Tuning a nanobody against a DUF6265 domain protein

A surface built mostly from beta strands can set greasy and polar side chains close together, so a binder has to cover the first kind without stranding the second. This site, on the DUF6265 domain-containing protein of Flavobacterium croceum, posed that problem: phenylalanines and valines lay among amides and charges, with a methionine on an adjoining loop. All structures and binding outcomes here were predicted by computer, not measured.

Target sequence: MKYFYIVILFCFLSCKNETVSPNLIGKKSLVEKANWFLGSWENKSDMGDFYEKWQRVNDSLYQAESFILVKKDTVFYEQVRLKQKKDSLYMIVSVRNQNKEKPVVFYLTQNSENQLTFENPKHDFPTKIVYKKATTDSIVASIEGKQNGKKVQEYFPMKKSK

Starting nanobody: QVQLQESGGGLVQAGGSLRLSCTTSGLTFTSVFISWFRQAPGEEREFVGAIRVSSGVTDYADSVKGRFTISRDNAKNTFYLQMNSLKTEDTAVYYCAAGFVLFNRDDRNVAYWGQGTQVTVSS

Computed backbone of the complex, before any changes:
């Protein structure tokens, strides 16, 4: 063969598209599906300046700071850890001055080239966080869920800082 | 530039009603809440109520729940605090405020303050 042994030898050299490279890289690199998060992002406005800064910590952990400045004051600040454990990806969020800064964990539920979706249906608000790649240099983060029985959805468009 | 201006304060008898207005400009950020706080002489500033601009979801302090209502005039970028069944303990300077992202009762999340309007409830 063209027998199994001979085919395996040639597959190592030419035909391991499905089983050797892409599948292993995909599973081993789940956190790397968030590589387009990495860097500094901003949205400056009259209401305030929004910043989000992502950096790679190691092969299974990325982290970020997200904050809003009004004049010299930080009026919103959160820390985010994006942590891979085996085949799962977790977004762990801590907001300064809220919930005694207890972290909230969201689980990856959808991923594609241009979107990552994280959910926690047990949380009061938000229950879903979405990162969507709009262009090479722009992303839109969003949060959604229910507050007082009403659907709430908020968007945070941002552009890469130079 | 964000600007918040309160109006509609004044003197009213207990049991009466009053509507405060907060005229806003420059509210261009997507995750904004408008809140009302009040401060009586010698007291700390306290939360009255808030509205998330995008959804209209509201929250109220227990002391005013059922008596006060926050609403919006979309055409004018104006927010209202309707105050019914007023009590003498409602006497205070009332402030309109704007904040971002997470809806809570804490003035540490306020980014912008109005100048305040006096409400005096007489017995």
């Amino acid at each position: 063969m063209k027998y199994f042994y001979i085919v395996i030898l040639f597959c190592f050299l030419s035909c391991k598209n499905e089983t050797v490279s892409p599948n292993l890289i995909g599973k081993k690199s789940l956190v790397e599906k968030a590589n387009w998060f990495l860097g500094s992002w901003e949205n400056k406005s009259d209401m305030g300046d929004f910043y989000e800064k992502w950096q790679r910590v190691n092969d299974s952990l990325y982290q970020a700071e997200s904050f809003i400045l009004v004049k010299k004051d930080t009026v919103f600040y959160e820390q985010v850890r994006l942590k891979q454990k085996k085949d799962s990806l977790y977004m762990i969020v801590s907001v300064r001055n809220q919930n005694k800064e207890k972290p909230v964990v969201f689980y990856l539920t959808q991923n594609s080239e241009n979107q990552l979706t994280f959910e926690n249906p047990k949380h009061d608000f938000p229950t879903k966080i979405v990162y969507k790649k709009a262009t090479t240099d722009s992303i839109v983060a969003s949060i959604e869920g229910k507050q007082n029985g009403k659907k709430v959805q908020e968007y945070f468009p941002m552009k890469k800082s130079k | 530039q964000v600007q918040l201006q309160e109006s509609g304060g004044g003197l009213v008898q207990a049991g009466g009603s009053l509507r405060l207005s907060c005229t806003t400009s420059g509210l261009t950020f997507t995750s904004v809440f408008i809140s009302w706080f009040r401060q009586a002489p010698g007291e700390e500033r306290e939360f009255v109520g808030a509205i998330r601009v995008s959804s209209g979801v509201t929250d109220y302090a227990d002391s005013v729940k059922g008596r006060f209502t926050i609403s919006r005039d979309n055409a004018k970028n104006t927010f209202y605090l309707q105050m019914n069944s007023l009590k003498t303990e409602d006497t205070a300077v009332y402030y309109c405020a704007a904040g971002f992202v997470l809806f809570n009762r804490d003035d540490r999340n306020v980014a912008y303050w109005g100048q305040g309007t006096q409400v005096t409830v007489s017995s």

Residues are numbered sequentially along each chain, not by an antibody scheme. The nanobody began with all three binding loops, CDR1, CDR2 and CDR3, on the target. Each step altered the working design, meaning the best one so far.

The first step was N109L, in CDR3, where Asn109 only grazed the target's Val75 and Gln98. Relative to the working design, the variant was predicted to bind about the same. Leucine settled against Val75, but the nanobody shifted, gaining some contacts while its Phe29 left the target's Phe50 and Ile68. Gains and losses may have cancelled, and Asn109 stayed.

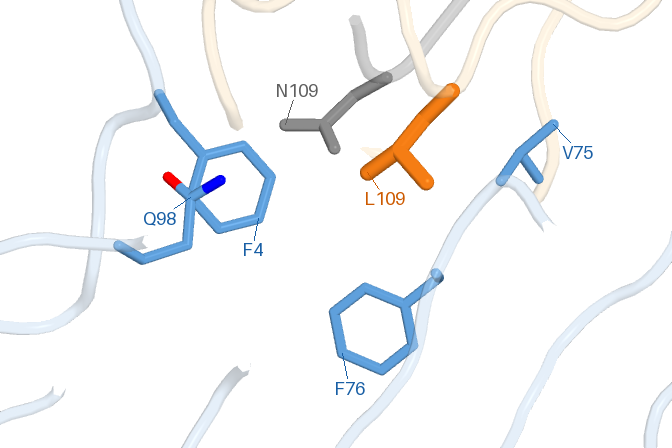
N109L near target Val75, Phe76 and Gln98, with the old side chain in gray, the new one in orange and target residues in blue. Throughout, dashed lines are the polar contacts of just the one model drawn; the text counts only contacts that most of the models share.

S55G removed the side chain of Ser55, a CDR2 residue that brushed the target's Val152. The prediction was a large loss in affinity, with no reliable bound arrangement. So faint a contact does not explain that, though glycine may have made the loop too flexible. Serine was retained.

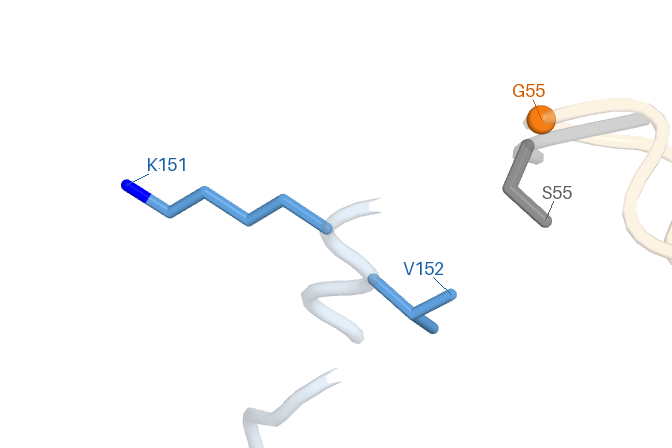
S55G beside target Lys151 and Val152.

F29W enlarged the CDR1 ring that lay against the target's Met47, Phe50 and Ile68. Following this substitution, the target was expected to be bound more tightly. Tryptophan kept Met47 and Ile68, gave up Phe50 and reached Ser45 and Gly48, while the binder's Leu102 moved from target Phe76 to Phe125. The broader ring probably covered more of this partly greasy, partly polar patch. F29W entered the working design.

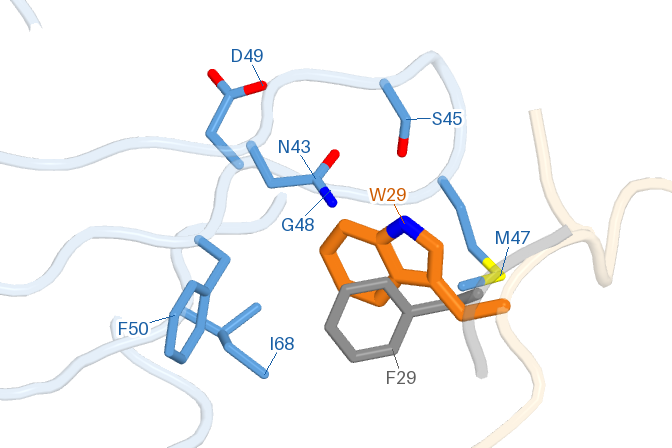
F29W among target Asn43, Ser45, Met47, Gly48, Phe50 and Ile68.

F103Y added a hydroxyl to Phe103 in CDR3, which was scarcely in contact with the target's Gln98 and Gln147. The resulting complex was predicted to be about as tight as before. Tyrosine merely skimmed Gln98, so the hydroxyl apparently found no useful partner. The substitution was not kept.

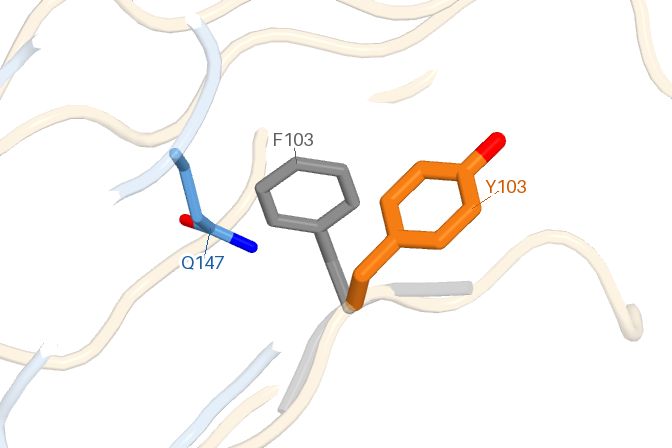
F103Y near target Gln147.

S31R put a long, positive side chain in CDR1, where Ser31 rested on the target's Glu154 and Phe156. Compared with the working design, predicted binding was far worse, and the model could not place the nanobody with confidence. A nearby glutamate evidently did not guarantee a salt bridge, and the charge may have been poorly accommodated beside Phe156. The variant was dropped.

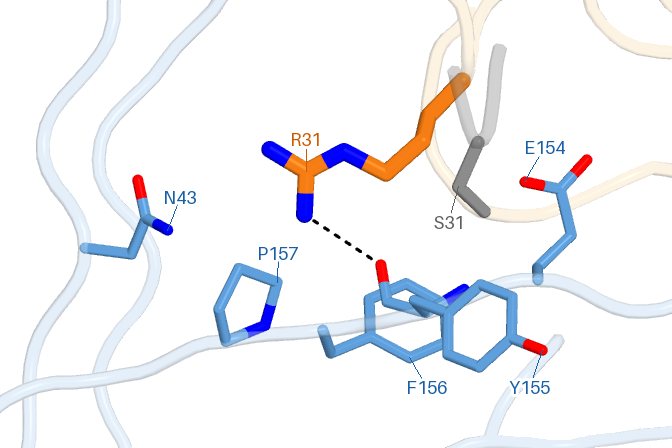
S31R with target Asn43, Glu154, Tyr155 and Phe156.

F100R replaced a CDR3 ring that touched the target's Met47, Ile68 and Val75. The model's reading was a loss in affinity. Arginine still touched Met47 and Ile68, and it hydrogen-bonded to target Asn43, Ser45 and the Gly48 backbone. However, the nanobody shifted and its Trp29 came off Gly48 and Ile68. The new bonds probably could not repay the disturbed packing and the cost of taking a charge out of water, so Phe100 remained.

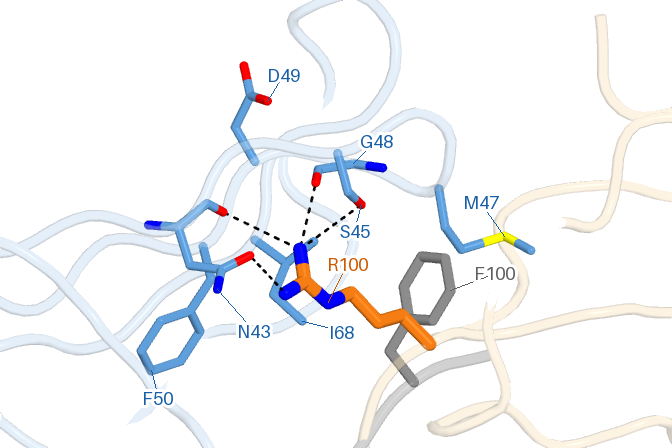
F100R among target Asn43, Ser45, Met47, Gly48 and Ile68.

R52K kept a positive charge in CDR2. Arg52 had formed a salt bridge with the target's Glu154, hydrogen-bonded to Gln147 and lain against Val152 and Glu154. With lysine there, the target was expected to be held more weakly. The salt bridge survived, but the Gln147 bond and the packing did not. Charge alone seemed insufficient, since arginine's flat, branched tip can serve several partners at once. Arg52 was kept.

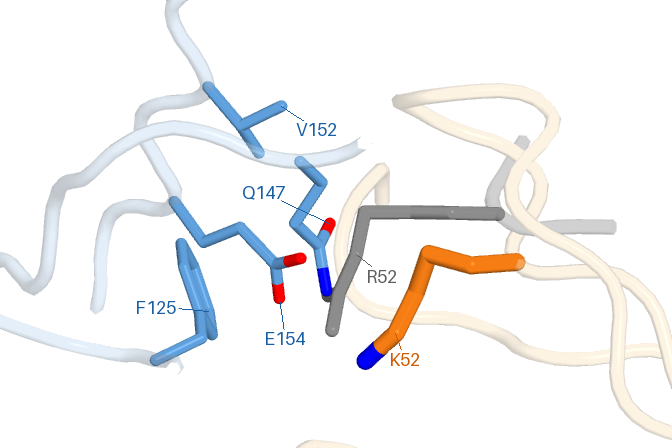
R52K with target Phe125, Gln147, Val152 and Glu154.

S54Y placed a bulky ring in CDR2, where Ser54 hydrogen-bonded to the target's Glu154. The modelled complex was much less favorable, and no dependable binding position emerged. Tyrosine also has a hydroxyl, but carries it much farther from the backbone, so it probably could not make the same bond without crowding the interface. Ser54 stayed.

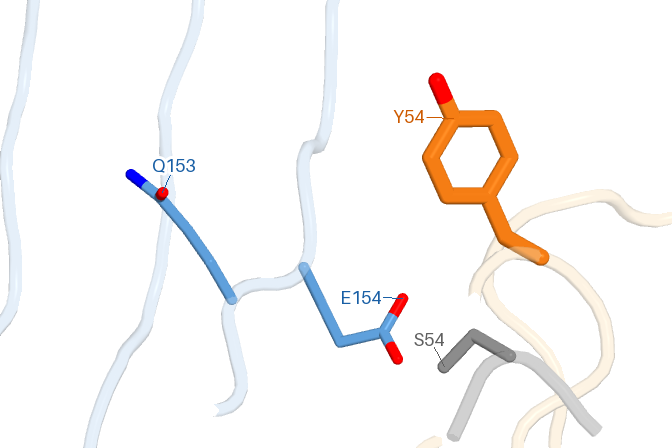
S54Y beside target Gln153 and Glu154.

L27K+R52L+A111F changed all three loops. Leu27 had only a glancing contact with the target's Met47, Arg52 engaged Gln147, Val152 and Glu154, and Ala111 sat against Val75. Relative to the working design, the combination was predicted to bind worse. In a shifted complex, Lys27 made a backbone hydrogen bond to target Asp46, and Phe111 touched Val70 and Val75. Leu52 packed against Val152 and Glu154 but lacked arginine's polar bonds. That loss was a plausible cause, although the step could not separate the three effects. None was carried forward.

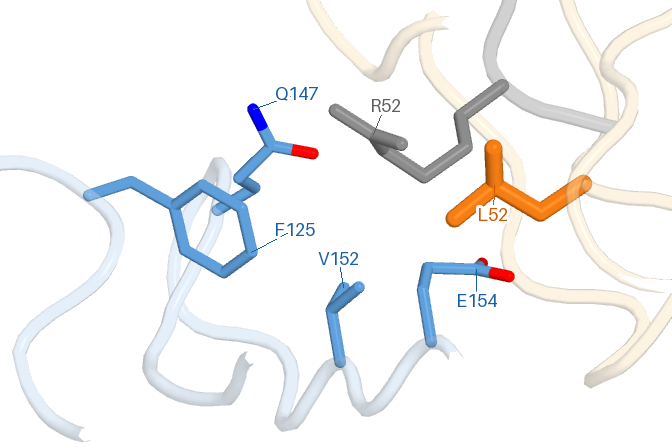
The R52L substitution with target Phe125, Gln147, Val152 and Glu154.

V57Q lengthened a CDR2 side chain that nestled against the target's Gln147 and Lys150, and made it polar. The forecast was a steep fall in affinity, with no convincing bound structure. Those target residues have polar tips but hydrocarbon stems, which a compact valine may have fitted better than a flexible amide. Val57 remained.

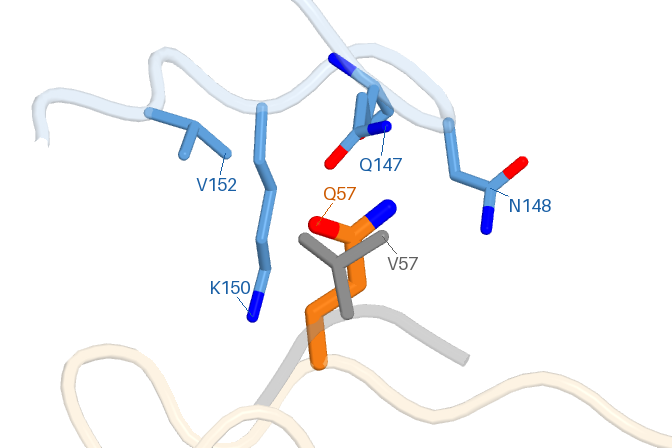
V57Q among target Gln147, Asn148, Lys150 and Val152.

R52N put a short, neutral amide in place of the arginine that spanned the target's Gln147, Val152 and Glu154. After this substitution, the target was expected to be bound far more weakly, and the nanobody's placement became uncertain. Asparagine can form hydrogen bonds, but it lacked the charge and probably the reach. It was set aside.

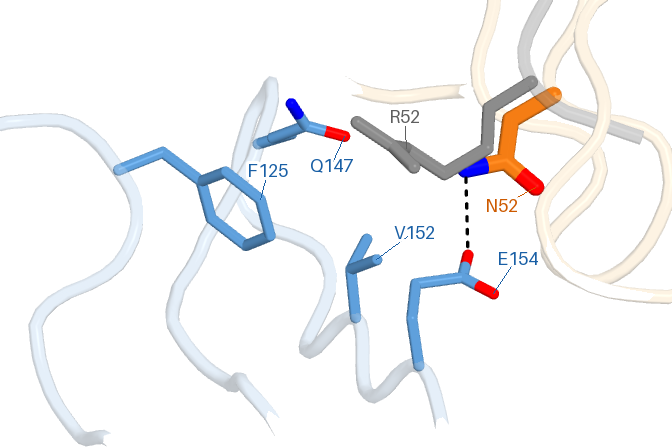
R52N with target Phe125, Gln147, Val152 and Glu154.

R108E reversed the charge of Arg108, a CDR3 residue leaning on the target's Asn97. The complex was predicted to be looser than that of the working design. Glutamate hardly reached Asn97, and a new contact between binder Ser55 and target Val152 did not compensate. Either the shorter side chain or the opposite charge could have been responsible. Arg108 was retained.

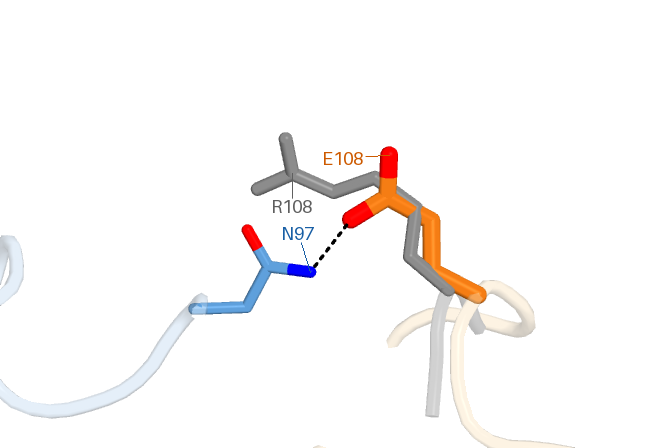
R108E beside target Asn97.

R52A cut Arg52 back to a methyl group, removing the atoms that met the target's Gln147, Val152 and Glu154. Against the working design, predicted binding was far poorer, with no trustworthy docked arrangement. Arginine again stayed. Its replacements suggested a pattern: variants that kept either the salt bridge (lysine) or the packing (leucine, alongside other changes) suffered less than those with short, neutral side chains.

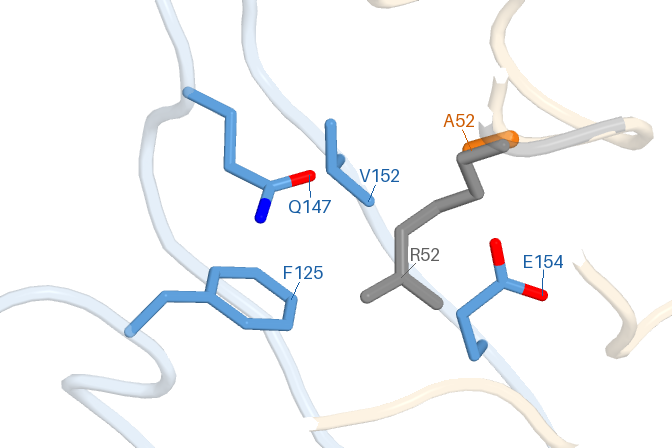
R52A with target Phe125, Gln147, Val152 and Glu154.

S31Y introduced an aromatic ring where the small CDR1 serine met the target's Glu154 and Phe156. The model indicated a large gain in affinity. Tyrosine touched the same residues, and the backbone of binder Ser55 gained a hydrogen bond to target Lys150. A ring probably covered Phe156 more fully than serine could. Since arginine had fared so badly here, the position seemed to reward a flat, neutral side chain rather than size alone. S31Y joined F29W in the working design.

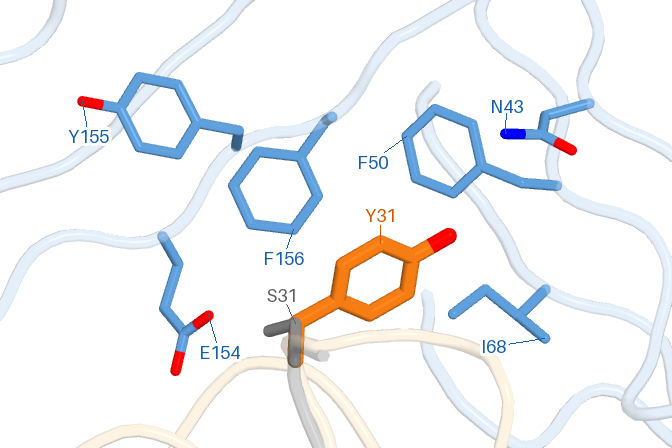
S31Y with target Asn43, Phe50, Ile68, Glu154 and Phe156.

D59E+L102I+F103P combined one CDR2 substitution with two in CDR3. Asp59 had no lasting contact with the target, Leu102 lay against its Phe125, and Phe103 just brushed its Gln98. Following these substitutions, the target was expected to be bound better. Ile102 packed against target Phe76, Val95 and Gln98, while Glu59 stayed clear and Pro103 remained marginal. Binder Asn109 gained a hydrogen bond to the target's Val75 backbone and Trp29 reached Asn43, although Tyr31 left Glu154 and Phe100 left Val75. Isoleucine's branching and proline's rigidity may have seated CDR3 more snugly, but no substitution could be credited alone. All three were carried forward.

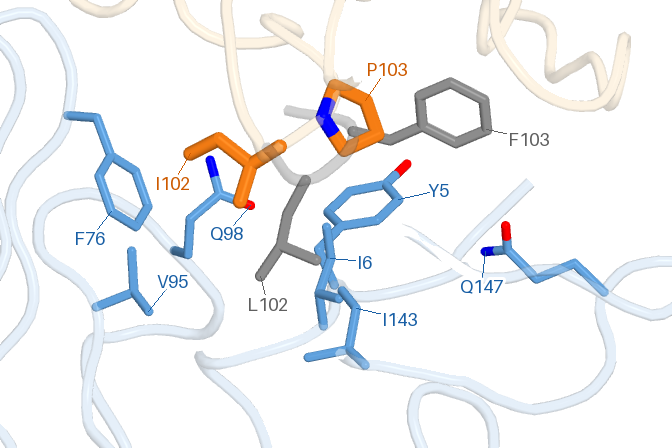
L102I+F103P with target Phe76, Val95, Gln98 and Gln147.

A111F, now made by itself, enlarged the CDR3 alanine that sat against the target's Val75. The complex was predicted to be far looser than with the working design. Phenylalanine still touched Val75 and some contacts appeared elsewhere, but binder Asn109 lost its bond to the Val75 backbone, Ile102 left target Gln98, and Ser55 left target Val152. The ring may have pushed CDR3 out of place, which would also fit the earlier combination containing it. Ala111 stayed.

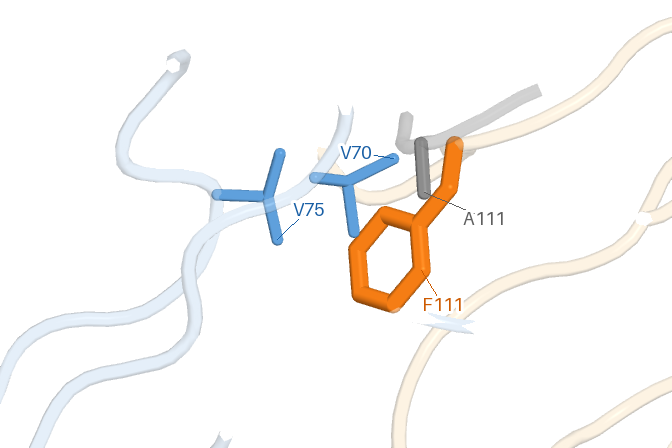
A111F beside target Val70 and Val75.

The best design overall was therefore F29W+S31Y+D59E+L102I+F103P. It was predicted to bind far better than the starting nanobody, and its interface was modelled with confidence.

Final sequence: QVQLQESGGGLVQAGGSLRLSCTTSGLTWTYVFISWFRQAPGEEREFVGAIRVSSGVTEYADSVKGRFTISRDNAKNTFYLQMNSLKTEDTAVYYCAAGFVIPNRDDRNVAYWGQGTQVTVSS

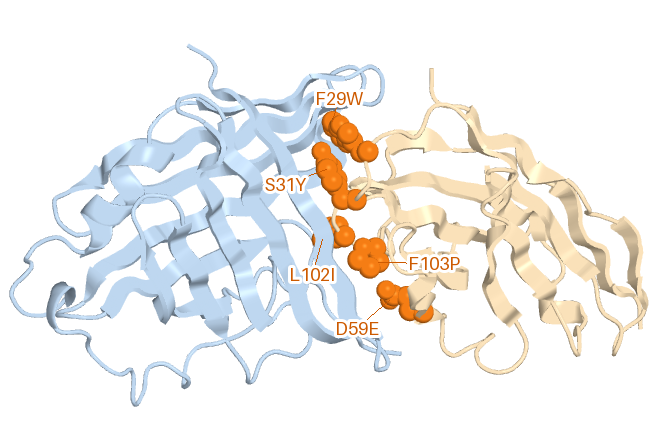
The whole final complex, with the target in pale blue, the nanobody in pale orange and side chains that differ from the start as orange spheres.

The predictions favored aromatic cover for this target's greasy patches. Binder Trp29 and Phe100 shared the area around target Met47 and Ile68, and Tyr31 lay on target Phe156. Branched aliphatic residues, Val101 and Ile102, served target Phe76 and its neighbors, although the isoleucine was never tested alone. Along the rest of CDR3, Arg108 hydrogen-bonded to target Asn97, Asn109 to the Val75 backbone and Tyr112 to the Met47 backbone.

Around the target's Gln147, Val152 and Glu154, the predictions favored the original CDR2 chemistry: arginine at binder position 52 for charge, hydrogen bonding and packing together, serines at 54 and 55, and a compact valine at 57. They disfavored arginine at 31 or 100, glutamate at 108, glycine at 55, glutamine at 57, and large rings at 54 or 111. Added bulk was predicted to pay in CDR1, where a neutral ring could spread over the target's surface, but not where a small residue apparently already fitted.